# Substitutions in a minibinder against an Afifella outer membrane lipoprotein

The target is an outer membrane lipoprotein from Afifella, or possibly one domain of it.

Target sequence: MHTRYITAAVLLSAAFLAGCQTGIGGREISSPVEGRWMSSDRVFVSTFSNGAMTTEDAKTGAQLATGSYNMAGPQTVEISWYSIATKQQRAATCTLAGSSSMTCRQPGASFTLHRV

Starting binder: MSIKEEIKEIKEEIEELKKELAELREAYKNGATGFGFDMRMARTMALIKILEEELKELEEELN

Here is the predicted structure of the unmutated complex.
Amino acid sequence: MHTRYITAAVLLSAAFLAGCQTGIGGREISSPVEGRWMSSDRVFVSTFSNGAMTTEDAKTGAQLATGSYNMAGPQTVEISWYSIATKQQRAATCTLAGSSSMTCRQPGASFTLHRV
Amino acid sequence: MSIKEEIKEIKEEIEELKKELAELREAYKNGATGFGFDMRMARTMALIKILEEELKELEEELN
């Protein structure tokens, strides 16, 4: 009885509750860091997904770094990456400011990412 | 634009990028650091590789 109507209800629930848009801005986020983040200087985009981080050139899409991330607290994420340019493993600690910005710190430097 | 003109332009672009990479490597030697710095070096290296591959393909088409 409910099998056929459940299919129709799934369509309807997707249409009226969750903002069931195609693609941009409407996707569910399993952690606050998941998604695409652009550097403040607009040079690169980092994508965080399922524990993996990849970073690409904002203009060409060329891969610049690969790495991982772990939440160290509700608003704190630790990222680590292999620097293709220097051939060294690097790390930073980032603090989220709301849902759309984070500031990352590392020895001798800091940087800011904004959700895109 | 002819294949020969494309080859010339790509070679010039590669040389400009190699100069930029050398400047970034010197800055790294002198203590430049950070994720953004690393990404600038990595993008320069990647662009050179992309263009060198494109150049090779164009030179093969010329011959």

All structures and binding changes described here are computational predictions rather than experimental observations.

## Step 1: A42G

A42G left predicted binding unchanged and was not kept. A42, in the binder's second helix, rested against target L64, while glycine only grazed L64 and A85. Elsewhere, binder T33 gained a hydrogen bond to target R90 and binder R43 met target V43, perhaps offsetting the lost methyl group.

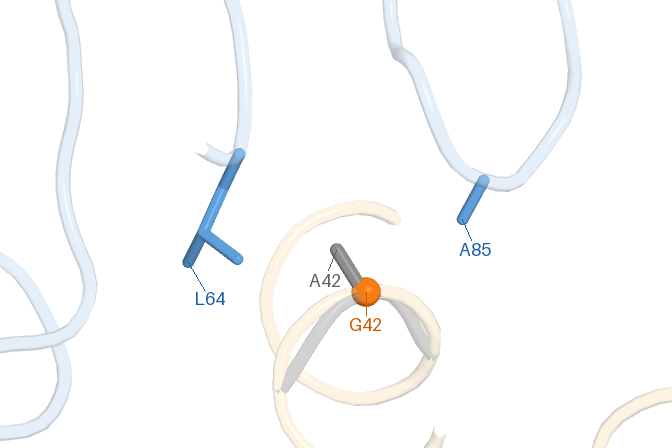
A42G near target L64 and A85, with the old binder overlaid on the new pose (old side chain gray, new orange, target residues blue). Dashes in these pictures mark polar contacts in a single prediction; some don't hold up in repeat predictions, and the text doesn't count them.

## Step 2: M45Y

With M45Y, predicted binding was reduced. M45, a turn further along that helix, had lain against target A85, but the tyrosine variant could not be placed reliably. A rigid ring may fit poorly against this target loop.

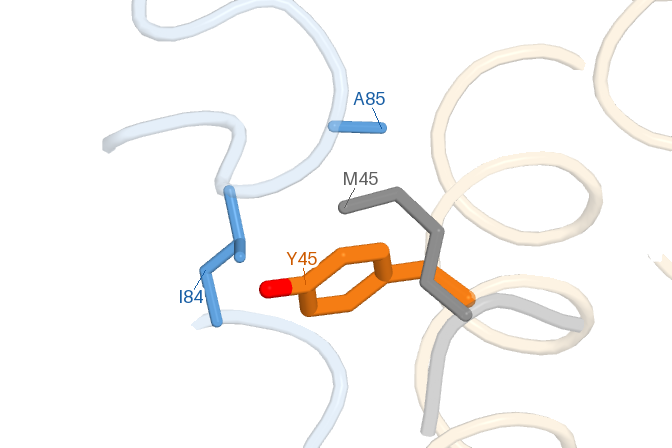
M45Y beside target I84 and A85.

## Step 3: R43E

R43E came out behind in the prediction. The arginine, also in the second helix, had leaned on target L64 and formed a salt bridge with D57. The variant's binding mode was uncertain, but a negative glutamate would plausibly repel that aspartate.

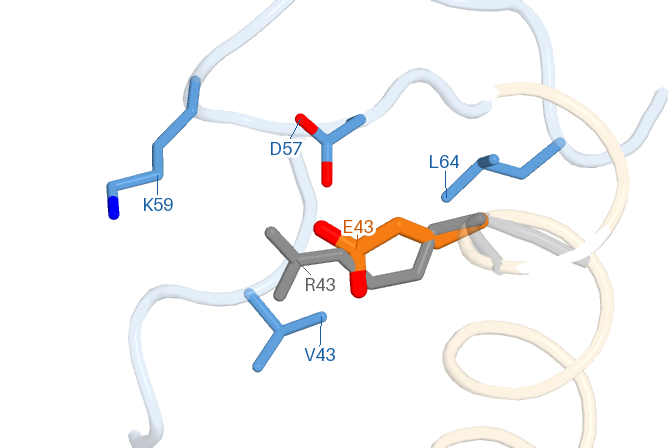
R43E overlaid on the earlier design's pose, with target V43, D57, K59 and L64.

## Step 4: M45I

M45I made no appreciable difference to predicted binding, so methionine stayed. Isoleucine preserved the contact with target A85, and binder D38 picked up a hydrogen bond to target W81. Either aliphatic side chain seemed adequate here, unlike tyrosine.

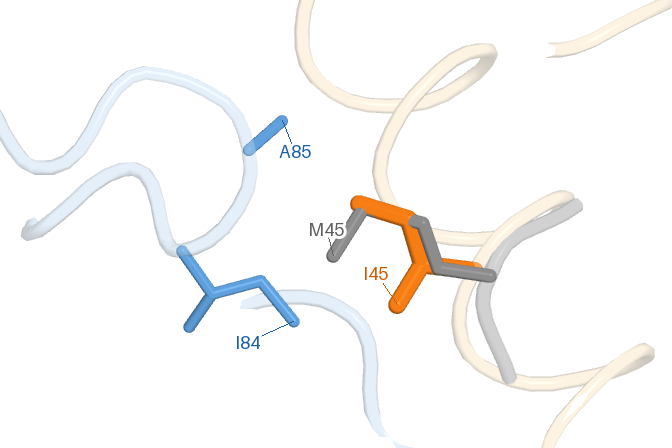
M45I next to target I84 and A85.

## Step 5: R43Y

The R43Y variant was predicted to bind much more weakly, and the model found no dependable pose for it. Like glutamate, tyrosine lacks the positive charge that paired arginine with target D57, a likely reason for the drop.

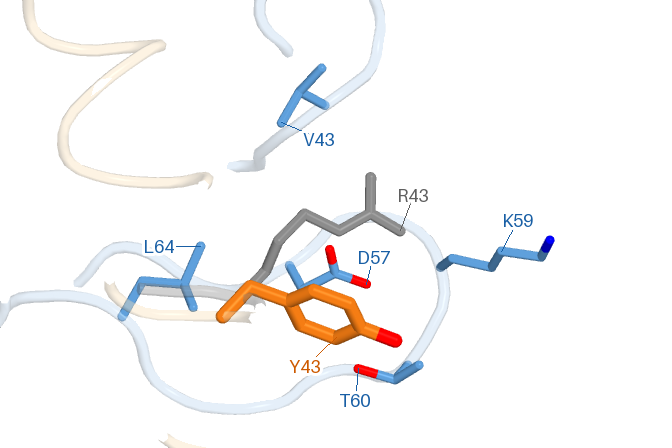
R43Y among target V43, D57, K59, T60 and L64.

## Step 6: A42Q

The predicted effect of A42Q was negative. Alanine had fitted against target L64, whereas glutamine left the docking uncertain. Since glycine was tolerated, the position probably has little room for a long, polar side chain.

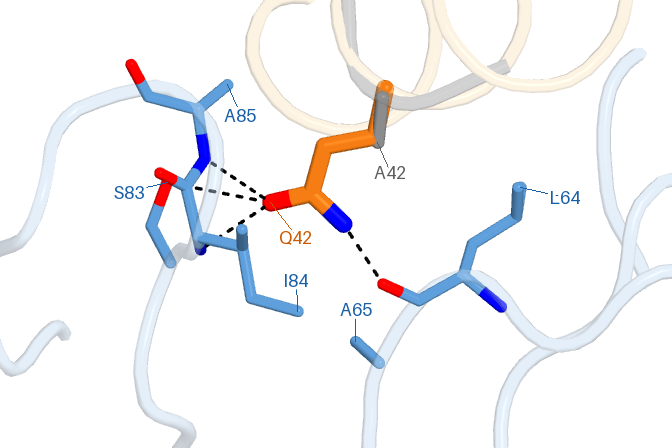
A42Q with target L64, A65, S83, I84 and A85.

## Step 7: R25E

Predicted binding was unchanged by R25E, which was set aside. Neither residue made lasting contact with the target from this spot in the first helix, which may be why a charge reversal mattered so little.

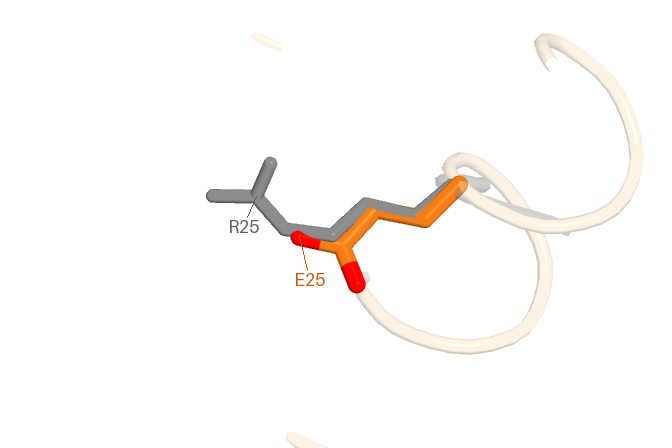
R25E, with no target residue near enough to draw.

## Step 8: Y28R, F35L, R43G and A46L

Together, Y28R, F35L, R43G and A46L were expected to reduce affinity. Beforehand, Y28 in the binder's first helix touched target T86. In the second helix, F35 nestled among target F44, M53, T55, W81 and F111, R43 paired with target D57, and A46 brushed target A62. The variant had no trustworthy pose. Losing the salt bridge is a plausible cause, but no single substitution can be blamed.

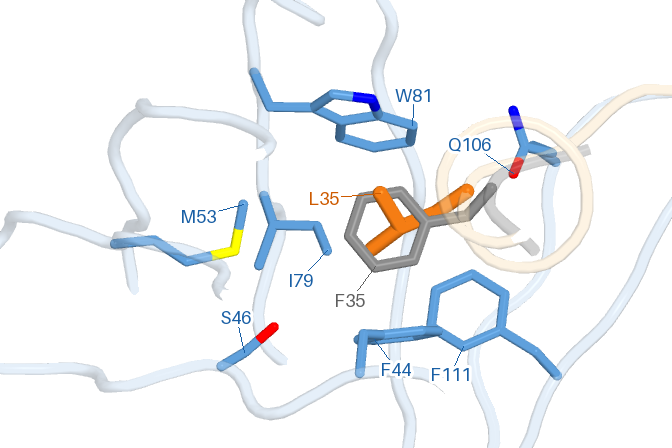
F35L surrounded by target F44, M53, W81, Q106 and F111.

## Step 9: L47V

L47V was neutral in the prediction and was not adopted. Leucine, in the second helix, only skimmed target T60, and the shorter valine made no consistent contact. That marginal touch apparently contributed little.

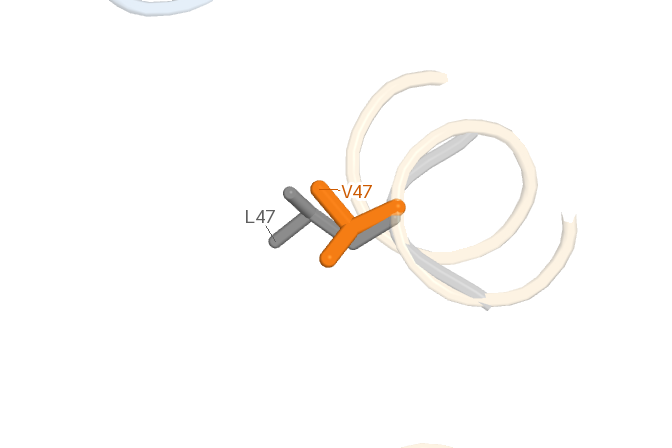
L47V, with the old binder overlaid on the new pose and no target residue close enough to show.

## Step 10: F35V

F35V reduced predicted binding. Phenylalanine had occupied the largely hydrophobic patch around target F44, W81 and F111, with its backbone hydrogen-bonded to Q106. The variant's placement was unreliable, but valine is probably too short to fill that space, and its beta branching also suits helices poorly.

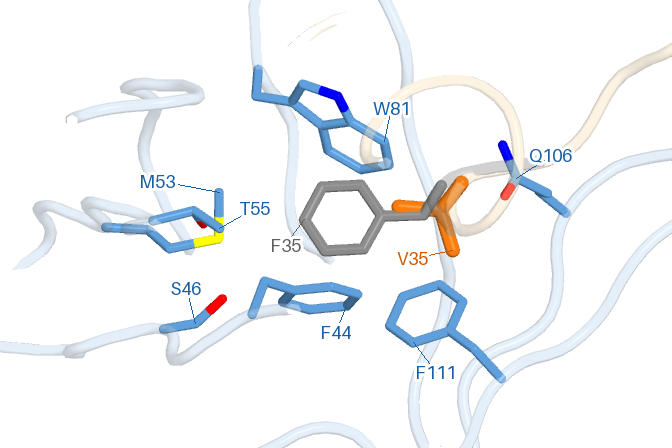
F35V facing target F44, M53, T55, W81, Q106 and F111.

## Step 11: F35M

F35M improved predicted binding and became the best design so far. Methionine retained phenylalanine's contacts with target F44, M53, T55, W81 and F111, along with the backbone hydrogen bond to Q106. Binder R40 and R43 also settled against target V43. Methionine has the reach that valine lacks, and its flexibility may have let the helix seat better.

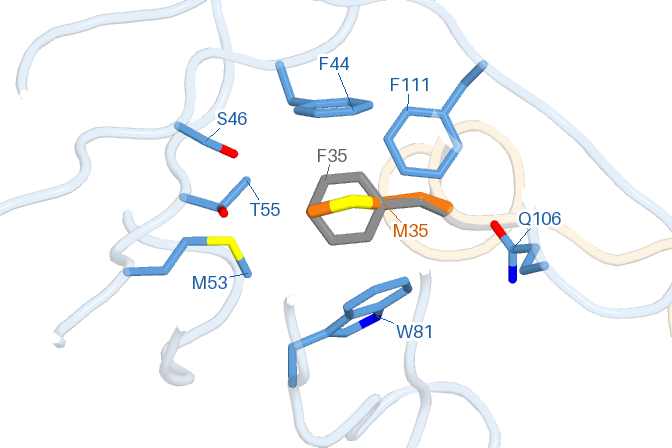
F35M amid target F44, M53, T55, W81, Q106 and F111, with the old binder overlaid on the new pose.

## Step 12: M1H, R25N, D38Y and E54L

The combination of M1H, R25N, D38Y and E54L left predicted binding level with the F35M design and was dropped. Binder positions 1, 25 and 54 had no stable target contact before or after. In the second helix, D38 had touched target S83 and formed a salt bridge with R90. Tyrosine instead lay against T86 and R90 and hydrogen-bonded to R90, which also gained a hydrogen bond from binder Y28. These interactions may have compensated for the lost charge pair.

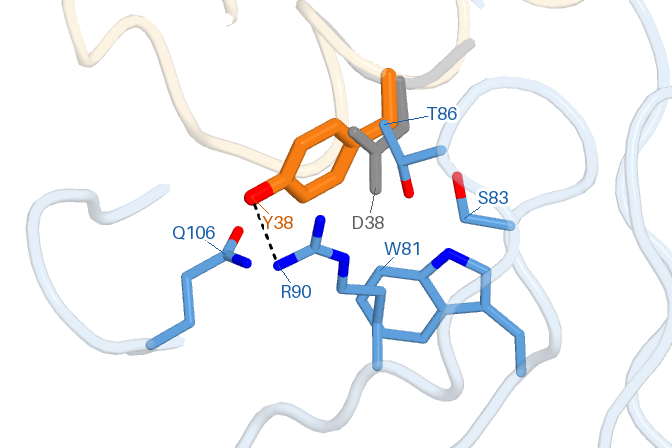
D38Y near target W81, S83, T86, R90 and Q106.

## Step 13: I50D

I50D had essentially no predicted effect, so isoleucine remained. Neither side chain engaged the target steadily from this part of the second helix, consistent with the tolerance for an added charge.

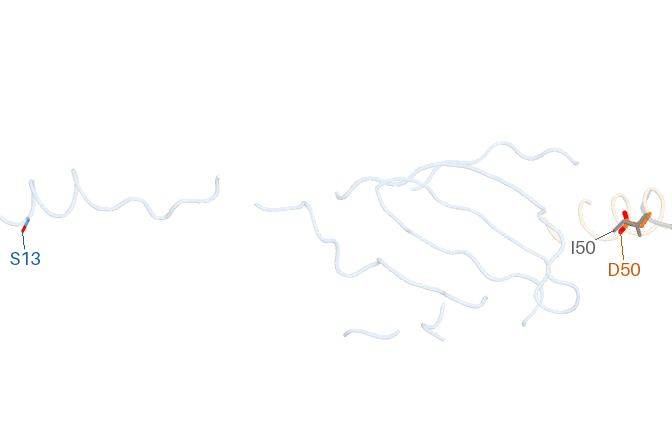
I50D with target S13.

## Step 14: E9M

With E9M, predicted binding was again unchanged, and glutamate was retained. This first-helix position formed no persistent target contact either way, so the hydrophobic methionine presumably had nothing to bury against.

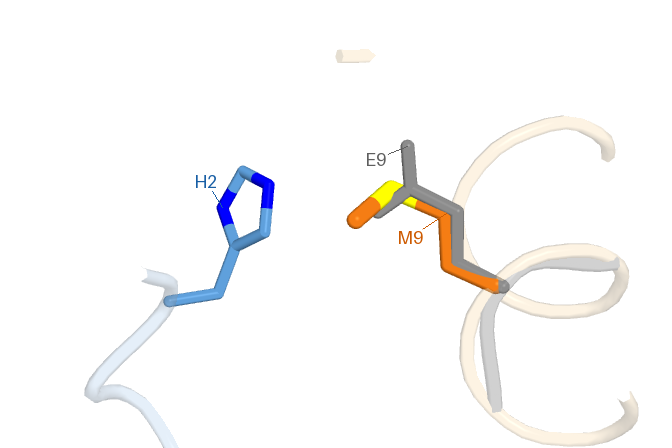
E9M and target H2, with the old binder overlaid on the new pose.

## Step 15: E54M

E54M came out even in the prediction and was not carried forward. Like glutamate, and leucine in step 12, methionine found no regular target partner this far along the second helix.

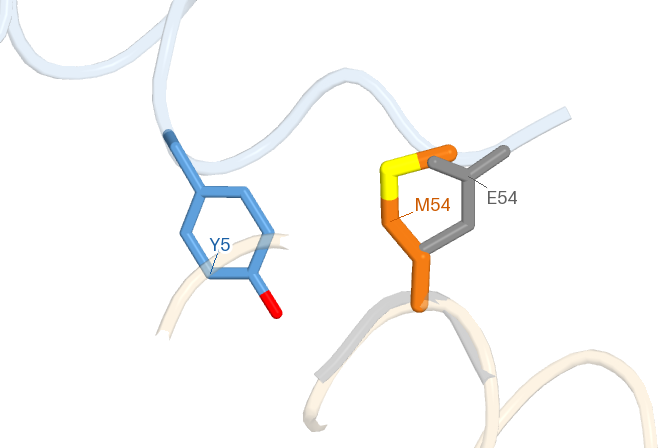
E54M and target Y5, with the old binder overlaid on the new pose.

## Step 16: G36N

G36N was predicted to bind much more tightly, and it joined F35M in the best design so far. Glycine, early in the second helix, had only grazed target F44. Asparagine lightly touched S39, D41, F44 and F111, while binder M35 lost its contact with target T55. Such faint contacts do not explain so large a gain, though replacing glycine might have steadied the backbone.

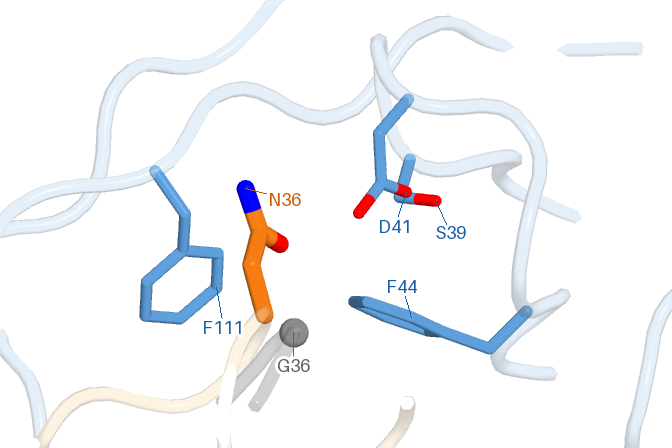
G36N beside target S39, D41, F44 and F111.

## Step 17: R43Y

On this new background, R43Y came out far behind in the prediction. Arginine had contacted target V43, D57 and L64, whereas tyrosine lay against D57, T60, A62 and L64 without the salt bridge. Binder M35 regained target T55, and binder N36 hydrogen-bonded to target D41 and pressed against F44. The extra contacts apparently could not replace the charge pairing with D57.

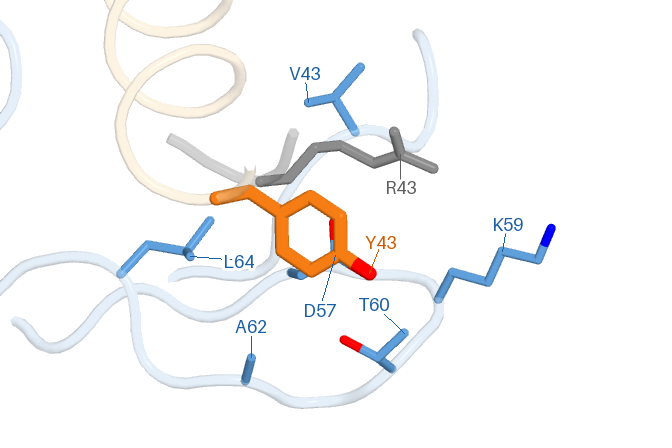
R43Y among target V43, D57, K59, T60, A62 and L64.

## Step 18: I10V, D38E, M41L and A42G

As a group, I10V, D38E, M41L and A42G were expected to enhance affinity, and all were kept. Position 10, in the first helix, stayed out of steady contact. E38 preserved aspartate's hydrogen bond to target S83 and salt bridge with R90, while its packing shifted from S83 to T86, to which it also hydrogen-bonded. Binder L41 rested on target A85 as methionine had, and G42 loosened the contact with target L64. Binder M35 and I50 gained contacts with target T55 and T60, respectively. Glutamate's longer reach may have helped, but it was never tested alone, and A42G by itself had been neutral on the starting design.

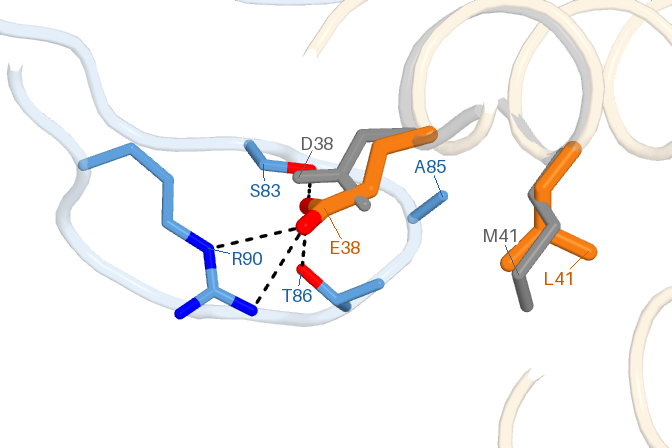
D38E and M41L with target S83, A85, T86 and R90.

## What the target wants from a binder

The best design overall carried I10V, F35M, G36N, D38E, M41L and A42G. It had a confidently modelled interface and was predicted to bind far more tightly than the starting binder.

Final binder: MSIKEEIKEVKEEIEELKKELAELREAYKNGATGMNFEMRLGRTMALIKILEEELKELEEELN

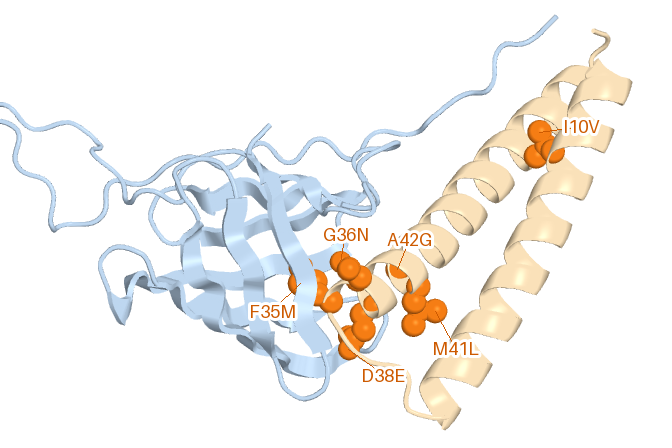
The final complex, with the target pale blue, the binder pale orange and side chains that differ from the start as orange spheres.

The predictions favor an interface carried mainly by the binder's second helix. Position 35 needs a long hydrophobic side chain against target F44, T55, W81 and F111, with methionine preferred to phenylalanine. Binder M39, never varied, extends that packing across target F44, L64 and A65. Asparagine is strongly favored over glycine at 36, for reasons that remain unclear.

Among the polar contacts, the clearest preference is for arginine at 43, opposite target D57. Position 38 suits a partner for target R90, such as glutamate, although tyrosine was tolerated in combination. Aliphatic residues fit at 41 and 45 against target A85, and position 42 is best kept small. At the edges, binder Y28, T33 and I50 touch target T86, G108 and T60, respectively.

The predictions argue against glutamate or tyrosine at 43, valine at 35, glutamine at 42 and tyrosine at 45. Single substitutions at positions without steady target contact, such as 9, 25 and 54, offered no predicted benefit.